Side-chain swaps in a minibinder against a DUF1330 protein

The target was a DUF1330 domain-containing protein from Chitinophaga.

Target sequence: MRITTIDHKGLKETACNIPPNTPVVMLNLLRFKPDGGREIYYQQYIPSFRELAAKLQLEGIKLKWGGNVSGRMAIADNEWWDDVLLVEYPDFASFLLIAESDGYRNDAEPFRLAAIDDCRLIPMVGFMKE

Starting binder sequence: SEKEARDKLAAYAKANLDPEAALTYIYVMGVFVMDLVTVKDLGKMTEDELFKSSKEKLPNMPSKDLRAVAKVIKEFAAQ

Predicted starting complex, target first:
């Protein structure tokens, strides 16, 4: 099942589950549209996202890790991913400010939708020392 | 504008890099953008500084490809 937009009910539930002032790592599983989706994501979406975060005066957002998916070992027959990104936010409120902003809807999200065929966006709070 | 500069550099890189280096370019620029590094900022760095910074951020990318990307960015900046 293709998923390209954020579930609003999931956003509210996540906000209730994560304490304030707690760093959140967002797991992004990404599958790009053929014929240029990867290029749009990194060359259009990421810069528009970064510009929006700067306009909202949000600090502490960083790409902690990124990797190319190299295989399928324990995954459904019709499931595959291209890239995995771990993006850290200083708290979930910082993510909400971006995700619910007019700037995201109008400027960044159109690039994301043009770039991705499917995604998973999974919020996480770390339990280990970095 | 920064967007115009990025779009022009991206077109230059696509035209002047082989496919593996062009893919590496995408990730190099992605990580620099996330760190708020502009095309103007990249133009102020030497080719060696660009390579070293790129290798630090992307240690598993082949050095050959990272060097090719650094060279293209500097060629573009010299224009």
């Amino acid at each position: 099942m293709r998923i390209t937009t954020i579930d609003h009910k999931g956003l509210k539930e996540t906000a209730c589950n994560i304490p304030p002032n707690t760093p959140v790592v967002m797991l992004n599983l990404l599958r790009f549209k053929p014929d240029g989706g990867r290029e749009i994501y990194y060359q259009q979406y990421i810069p528009s996202f970064r510009e929006l975060a700067a306009k909202l005066q949000l600090e502490g957002i960083k790409l902690k890790w990124g990797g190319n998916v190299s295989g399928r070992m324990a995954i459904a027959d019709n499931e595959w991913w291209d890239d995995v990104l771990l993006v850290e936010y200083p708290d979930f409120a910082s993510f909400l400010l971006i995700a619910e902003s007019d700037g995201y809807r109008n400027d960044a999200e159109p690039f994301r939708l043009a770039a991705i065929d499917d995604c998973r966006l999974i919020p996480m709070v770390g339990f280990m020392k970095e | 504008s920064e967007k115009e500069a990025r779009d022009k550099l991206a077109a230059y890189a696509k035209a002047n890099l082989d496919p593996e280096a062009a893919l590496t370019y995408i990730y190099v620029m992605g990580v620099f953008v996330m760190d708020l590094v502009t095309v103007k900022d990249l133009g102020k760095m030497t080719e060696d500084e660009l390579f070293k910074s790129s290798k630090e951020k992307l240690p598993n990318m082949p050095s050959k490809d990272l060097r090719a990307v650094a060279k293209v960015i500097k060629e573009f900046a010299a224009q």

Every structure and binding outcome here was predicted by computer, and none was measured.

Looking at the first step, Y25F/Y27R/L36R, the predicted verdict was strongly unfavorable. On the binder's second helix, Tyr25 had only grazed the target's Gln43, while Tyr27 had hydrogen-bonded to its Arg38, Asn68 and Asp83. The binder's loop residue Leu36 had rested on the target's Arg50. Both new arginines may have faced like charges, but no reliable complex emerged to show it. The starting sequence remained the working design.

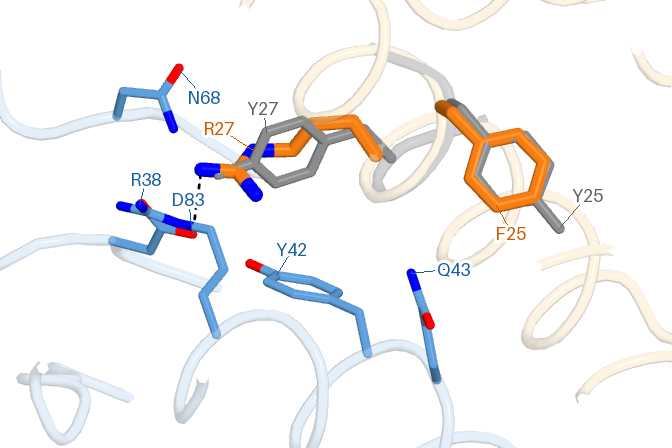
Y27R and Y25F near the target's Arg38, Gln43, Asn68 and Asp83, with old side chains gray, new ones orange and target residues blue. Throughout, dashed lines are the polar contacts of just the one model drawn; only those that persist from model to model count as bonds in the text.

With A15K/V33L/L36D, the binder was predicted to rank far below the working design. Its Ala15 had made no lasting contact, whereas Val33 had nestled against the target's Ile46, Pro47 and Arg50. The variant could not be placed with confidence, so the cause stayed unclear, and it was dropped.

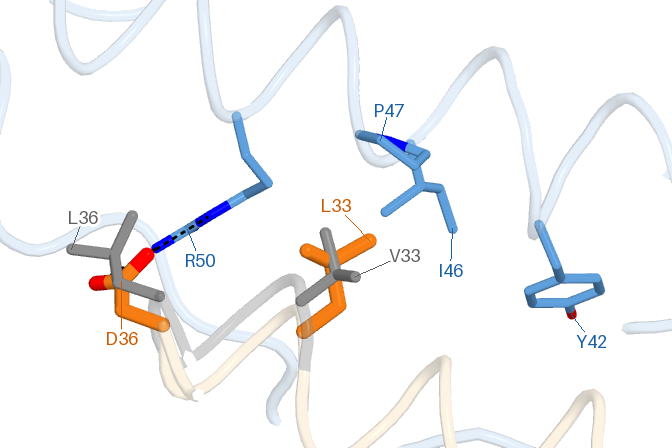
V33L and L36D near the target's Ile46, Pro47 and Arg50.

After K3Q/D7E, the binder was predicted to bind more loosely. Lys3 and Asp7, on its first helix, had both hydrogen-bonded to the target's Gln44, and neither replacement held a steady contact. Being polar was apparently not enough, and neither swap was kept.

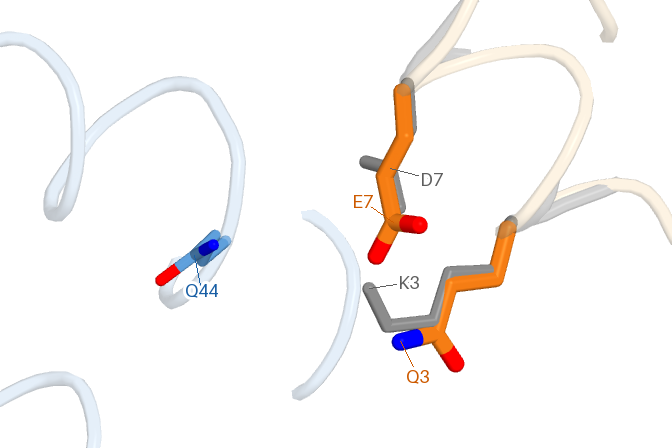
K3Q and D7E beside the target's Gln44.

Regarding the target, the K3D/A22Y variant was predicted to be a far better binder, and it became the working design. Where the binder's Ala22 had made no stable contact, Tyr22 lay against the target's Glu39 and hydrogen-bonded to Glu39 and Gln43. The binder's Lys14 also gained a salt bridge to Glu39. These additions plausibly outweighed the drawbacks: Asp3 sat near the target's like-charged Glu51, and the bonds to its Gln44 were lost.

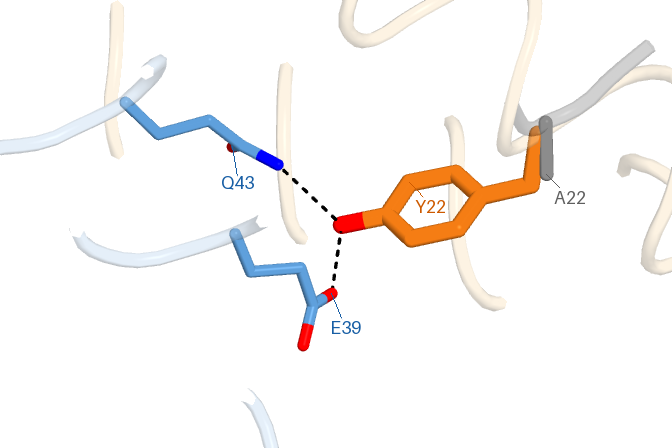
A22Y beside the target's Glu39 and Gln43.

Looking at D3K/Y27H, the computed verdict was favorable, and both swaps went forward. Restoring the binder's Lys3 removed the like-charge pairing, and both it and Asp7 bonded to the target's Gln44 again. His27, another ring capable of hydrogen bonding, kept tyrosine's links to the target's Arg38, Asn68 and Asp83. The gain could not be assigned to either swap alone.

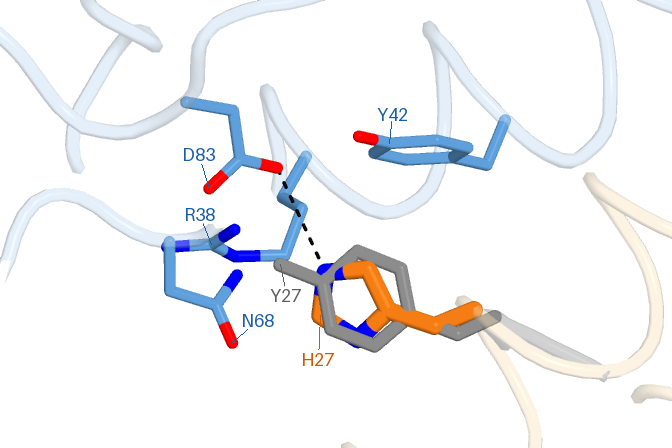
Y27H among the target's Arg38, Tyr42, Asn68 and Asp83.

With Y25F/H27Y/G30F, the binder was expected to rank above the working design, and it took over that role. Its Gly30, having no side chain, had scarcely reached the target's Tyr42 and Ile46. Phe30 packed against both and extended to Leu63 and Leu85 on the target's strands. Covering this hydrophobic patch was the likeliest source of the gain, since the binder's Phe25 still only brushed the target and Tyr27 kept the same hydrogen-bond partners.

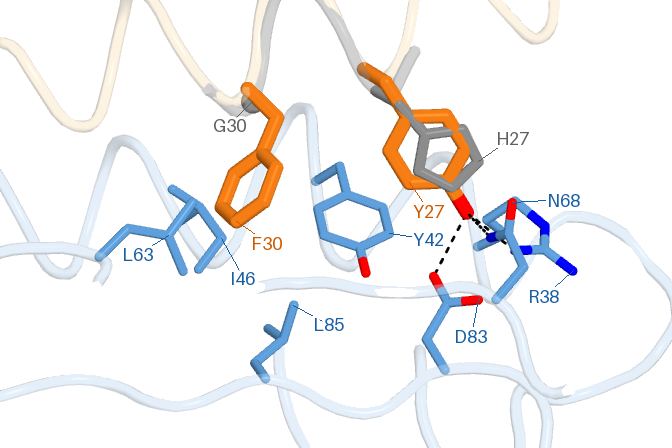
H27Y and G30F with the target's Arg38, Tyr42, Ile46, Leu63, Asp83 and Leu85.

After R6H/A10K, the binder was expected to bind more loosely, and the pair was set aside. On its first helix, His6 stayed against the target's Pro47 but traded arginine's salt bridge to Glu51 for a hydrogen bond to Gln43. Lys10 leaned on that same glutamine, which alanine had hardly touched. Meanwhile the binder's Tyr22 lost its bond to Gln43, and Lys3 and Asp7 lost theirs to Gln44, so the new contacts seemed a poor exchange.

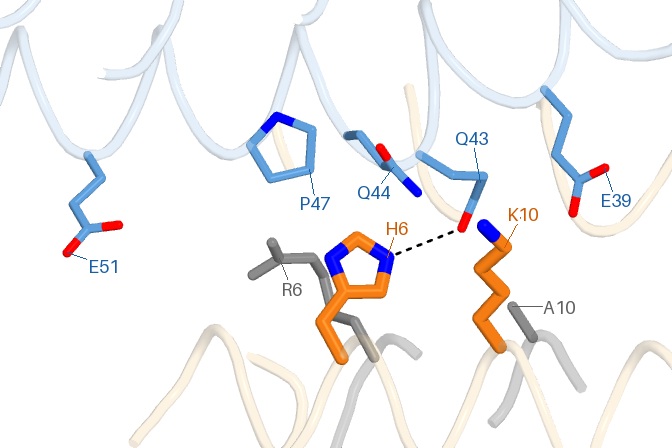
R6H and A10K near the target's Gln43, Gln44, Pro47 and Glu51.

Regarding the target, L23P/F30Y gave a worse predicted binder and was not adopted. The binder's Tyr30 touched the same residues as phenylalanine, while Pro23 lost leucine's faint contact with the target's Arg38. Those contacts explained little, although proline may have strained the helix, or the added hydroxyl may have suited the greasy patch poorly.

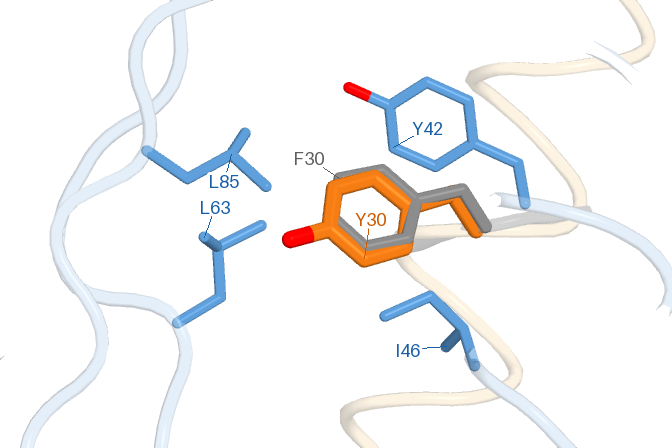
F30Y against the target's Tyr42, Ile46, Leu63 and Leu85.

Looking at Y27F/F30H, the modelled verdict was strongly unfavorable, and the working design stood. Without a hydroxyl, the binder's Phe27 still packed on the target's Tyr42 but made none of the hydrogen bonds to Arg38, Asn68 and Asp83. His30 kept phenylalanine's neighbors while putting a more polar ring among them. Either mismatch could have contributed.

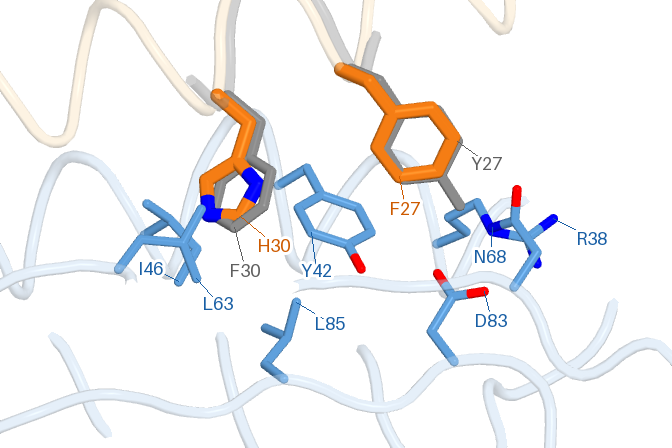
F30H and Y27F with the target's Arg38, Tyr42, Ile46, Leu63, Asn68 and Asp83.

With F30I/M34A, the binder was predicted to rank far below the working design, and both swaps were discarded. Its Ile30 still met the target's Tyr42 and Ile46 but fell short of Leu63 and Leu85. The binder's Met34 had packed on the target's Ile46, Arg50 and Leu63, with a backbone hydrogen bond to Arg50, whereas alanine merely grazed that arginine. The binder's Val33 and Leu36 lost packing too, suggesting that the smaller side chains left this region underfilled.

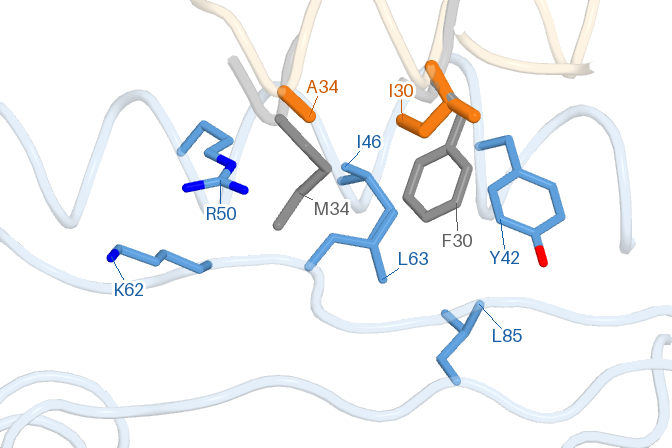
F30I and M34A near the target's Ile46, Arg50, Leu63 and Leu85.

After Y22A/F30W, the binder was expected to hold on more loosely, so this pair was also left behind. Its Trp30 retained phenylalanine's contacts and reached the target's Gly66 as well. Ala22, however, gave up the bonds to the target's Glu39 and Gln43, and the binder's Lys14 lost its salt bridge. This supported a role for Tyr22 but left tryptophan's own effect unresolved.

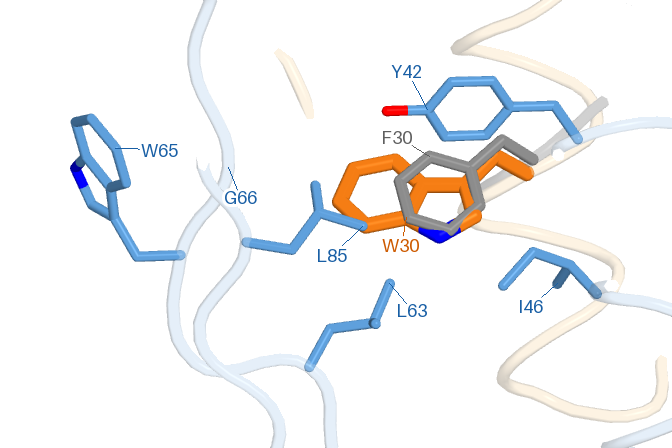
F30W among the target's Tyr42, Ile46, Leu63, Trp65, Gly66 and Leu85.

Regarding the target, the I26V/Y27N/L36Q variant was computed to be a far worse binder and was rejected. The binder's Val26 and Gln36 preserved packing on the target's Tyr42 and Arg50, respectively. The shorter Asn27 bonded only to the target's Arg38, losing Asn68, Asp83 and the packing on Tyr42, which made it the leading suspect.

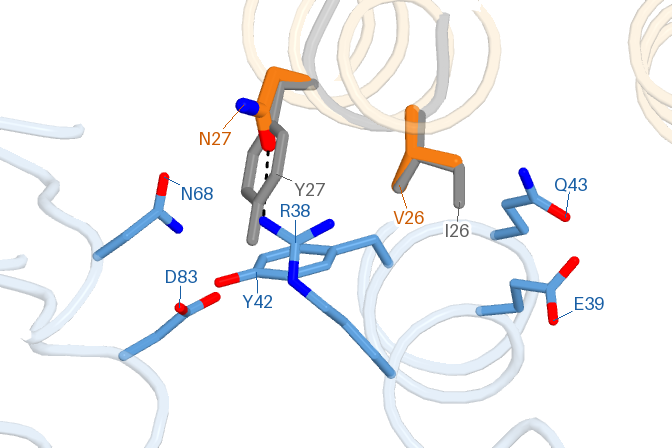
Y27N and I26V near the target's Arg38, Tyr42, Asn68 and Asp83.

Looking at K3N/Y27D, the predicted verdict was strongly unfavorable, and neither swap stayed. The binder's Asn3 bonded to the target's Glu51 instead of Gln44. Asp27 formed a salt bridge with the target's Arg38 but lost tyrosine's other partners. A charge pair apparently could not replace a ring that spanned the site, especially with the target's acidic Asp83 nearby.

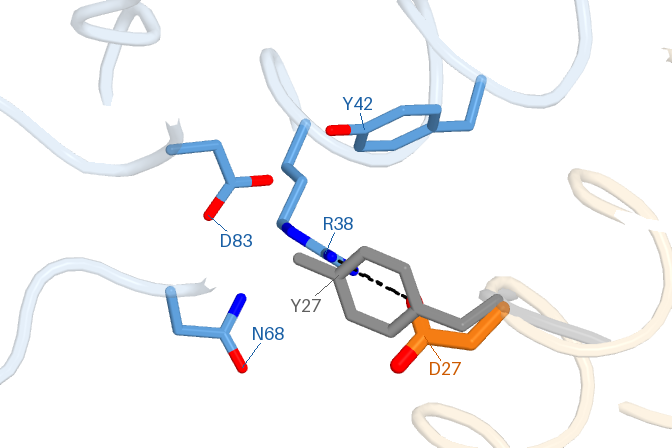
Y27D with the target's Arg38, Tyr42, Asn68 and Asp83.

With K14R/I26L/L36F, the binder was expected to rank below the working design, which was retained. Its Arg14 kept the salt bridge to the target's Glu39, and Phe36 stayed on Arg50. Leu26 left the target's Tyr42 for Arg38, Glu39 and Gln43, while the binder's Tyr22 lost its bond to Gln43 and Met34 its packing on Arg50. Leucine's different branching may have disturbed the fit.

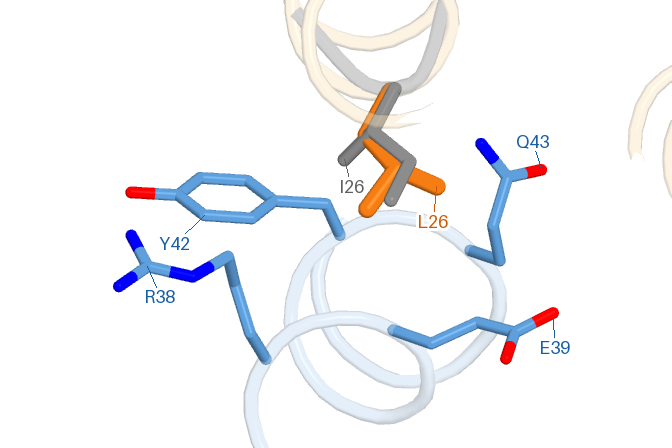
I26L among the target's Arg38, Glu39, Tyr42 and Gln43.

After K14R/L23Q/V33N, the binder was predicted to bind more loosely, and the swaps were dropped. Its Arg14 again paired with the target's Glu39, and Gln23, like leucine, only skimmed Arg38. The clearest change was at the binder's Asn33, which kept the target's Pro47 but lost Ile46 and Arg50. A polar amide probably filled that spot less well than valine.

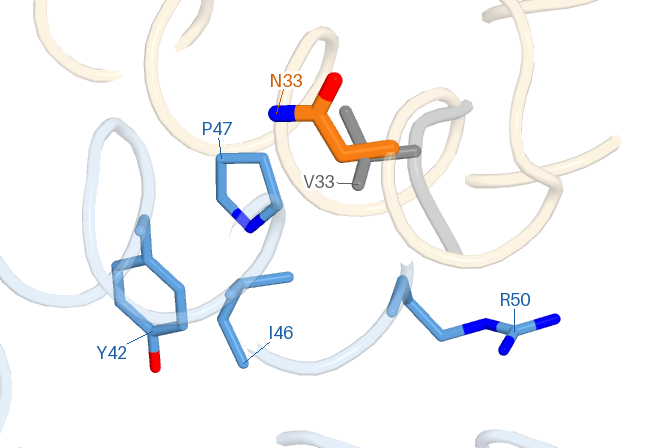
V33N beside the target's Ile46, Pro47 and Arg50.

Regarding the target, I26Y/M34Q made a far worse predicted binder and was not carried forward. It put a bulky ring where the binder's Ile26 had met the target's Tyr42, and an amide where Met34 had met Ile46 and Leu63. Crowding or lost hydrophobic packing was conceivable, but there was no dependable binding arrangement to inspect.

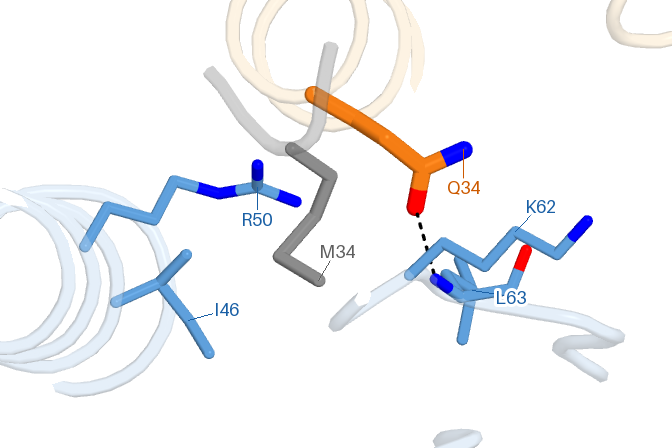
M34Q near the target's Ile46, Arg50, Lys62 and Leu63.

Looking at F25T/I26T/Y27F, the computed verdict was strongly unfavorable, leaving the working design unchanged. The binder's Thr25 had no stable partner, while Thr26 kept the target's Tyr42 and added a hydrogen bond to Gln43. Phe27 again lacked tyrosine's hydrogen bonds, and the binder's Lys14 and Val33 lost contact with the target's Glu39 and Ile46, respectively. The missing hydroxyl was a plausible cause, though threonines also tend to weaken helices.

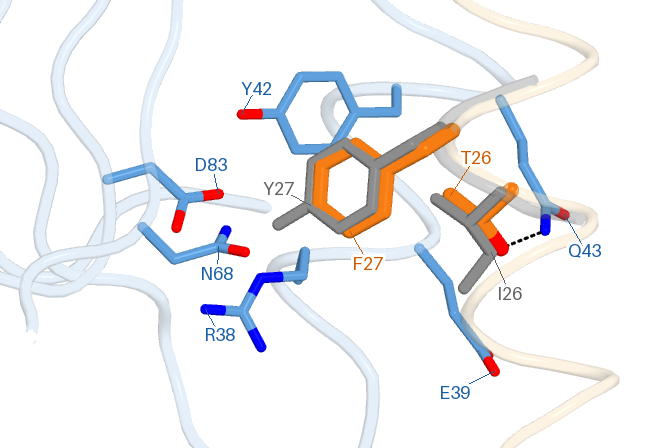
Y27F and I26T near the target's Arg38, Tyr42, Gln43, Asn68 and Asp83.

The best design overall came from the sixth step and differed from the start by A22Y/Y25F/G30F. It was predicted to bind far better, with a confidently modelled interface.

Final binder sequence: SEKEARDKLAAYAKANLDPEAYLTFIYVMFVFVMDLVTVKDLGKMTEDELFKSSKEKLPNMPSKDLRAVAKVIKEFAAQ

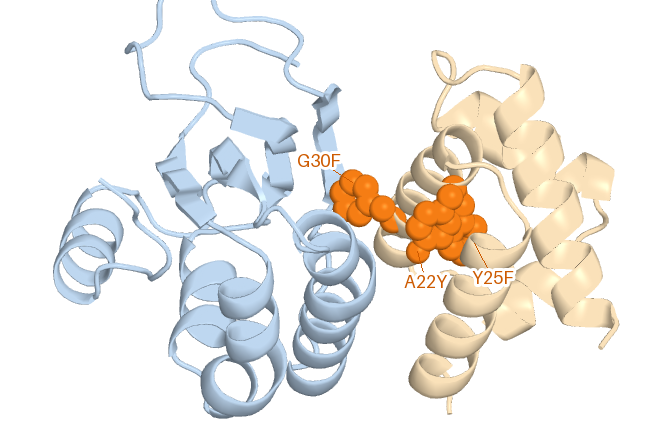
The whole final complex, with the target pale blue, the binder pale orange and side chains that differ from the start as orange spheres.

So what did this target want? Bearing in mind that swaps always came in groups, the predictions favored a hydrophobic center on the binder's second helix. Phe30 covered the target's Tyr42, Ile46, Leu63 and Leu85, supported by the binder's Ile26, Val33 and Met34, with Leu36 resting on the target's Arg50. Beside that center, they favored a hydrogen-bonding ring at binder position 27, tyrosine or histidine, to engage the target's Arg38, Asn68 and Asp83.

Around the edge, the predictions favored the binder's Tyr22 facing the target's Glu39 and Gln43, Lys14 and Arg6 pairing with its Glu39 and Glu51, and Lys3 and Asp7 bonding to its Gln44. They argued against short side chains or plain phenylalanine at binder position 27, smaller or more polar residues at 30, 33 and 34, and new contacts that came at the expense of this polar rim.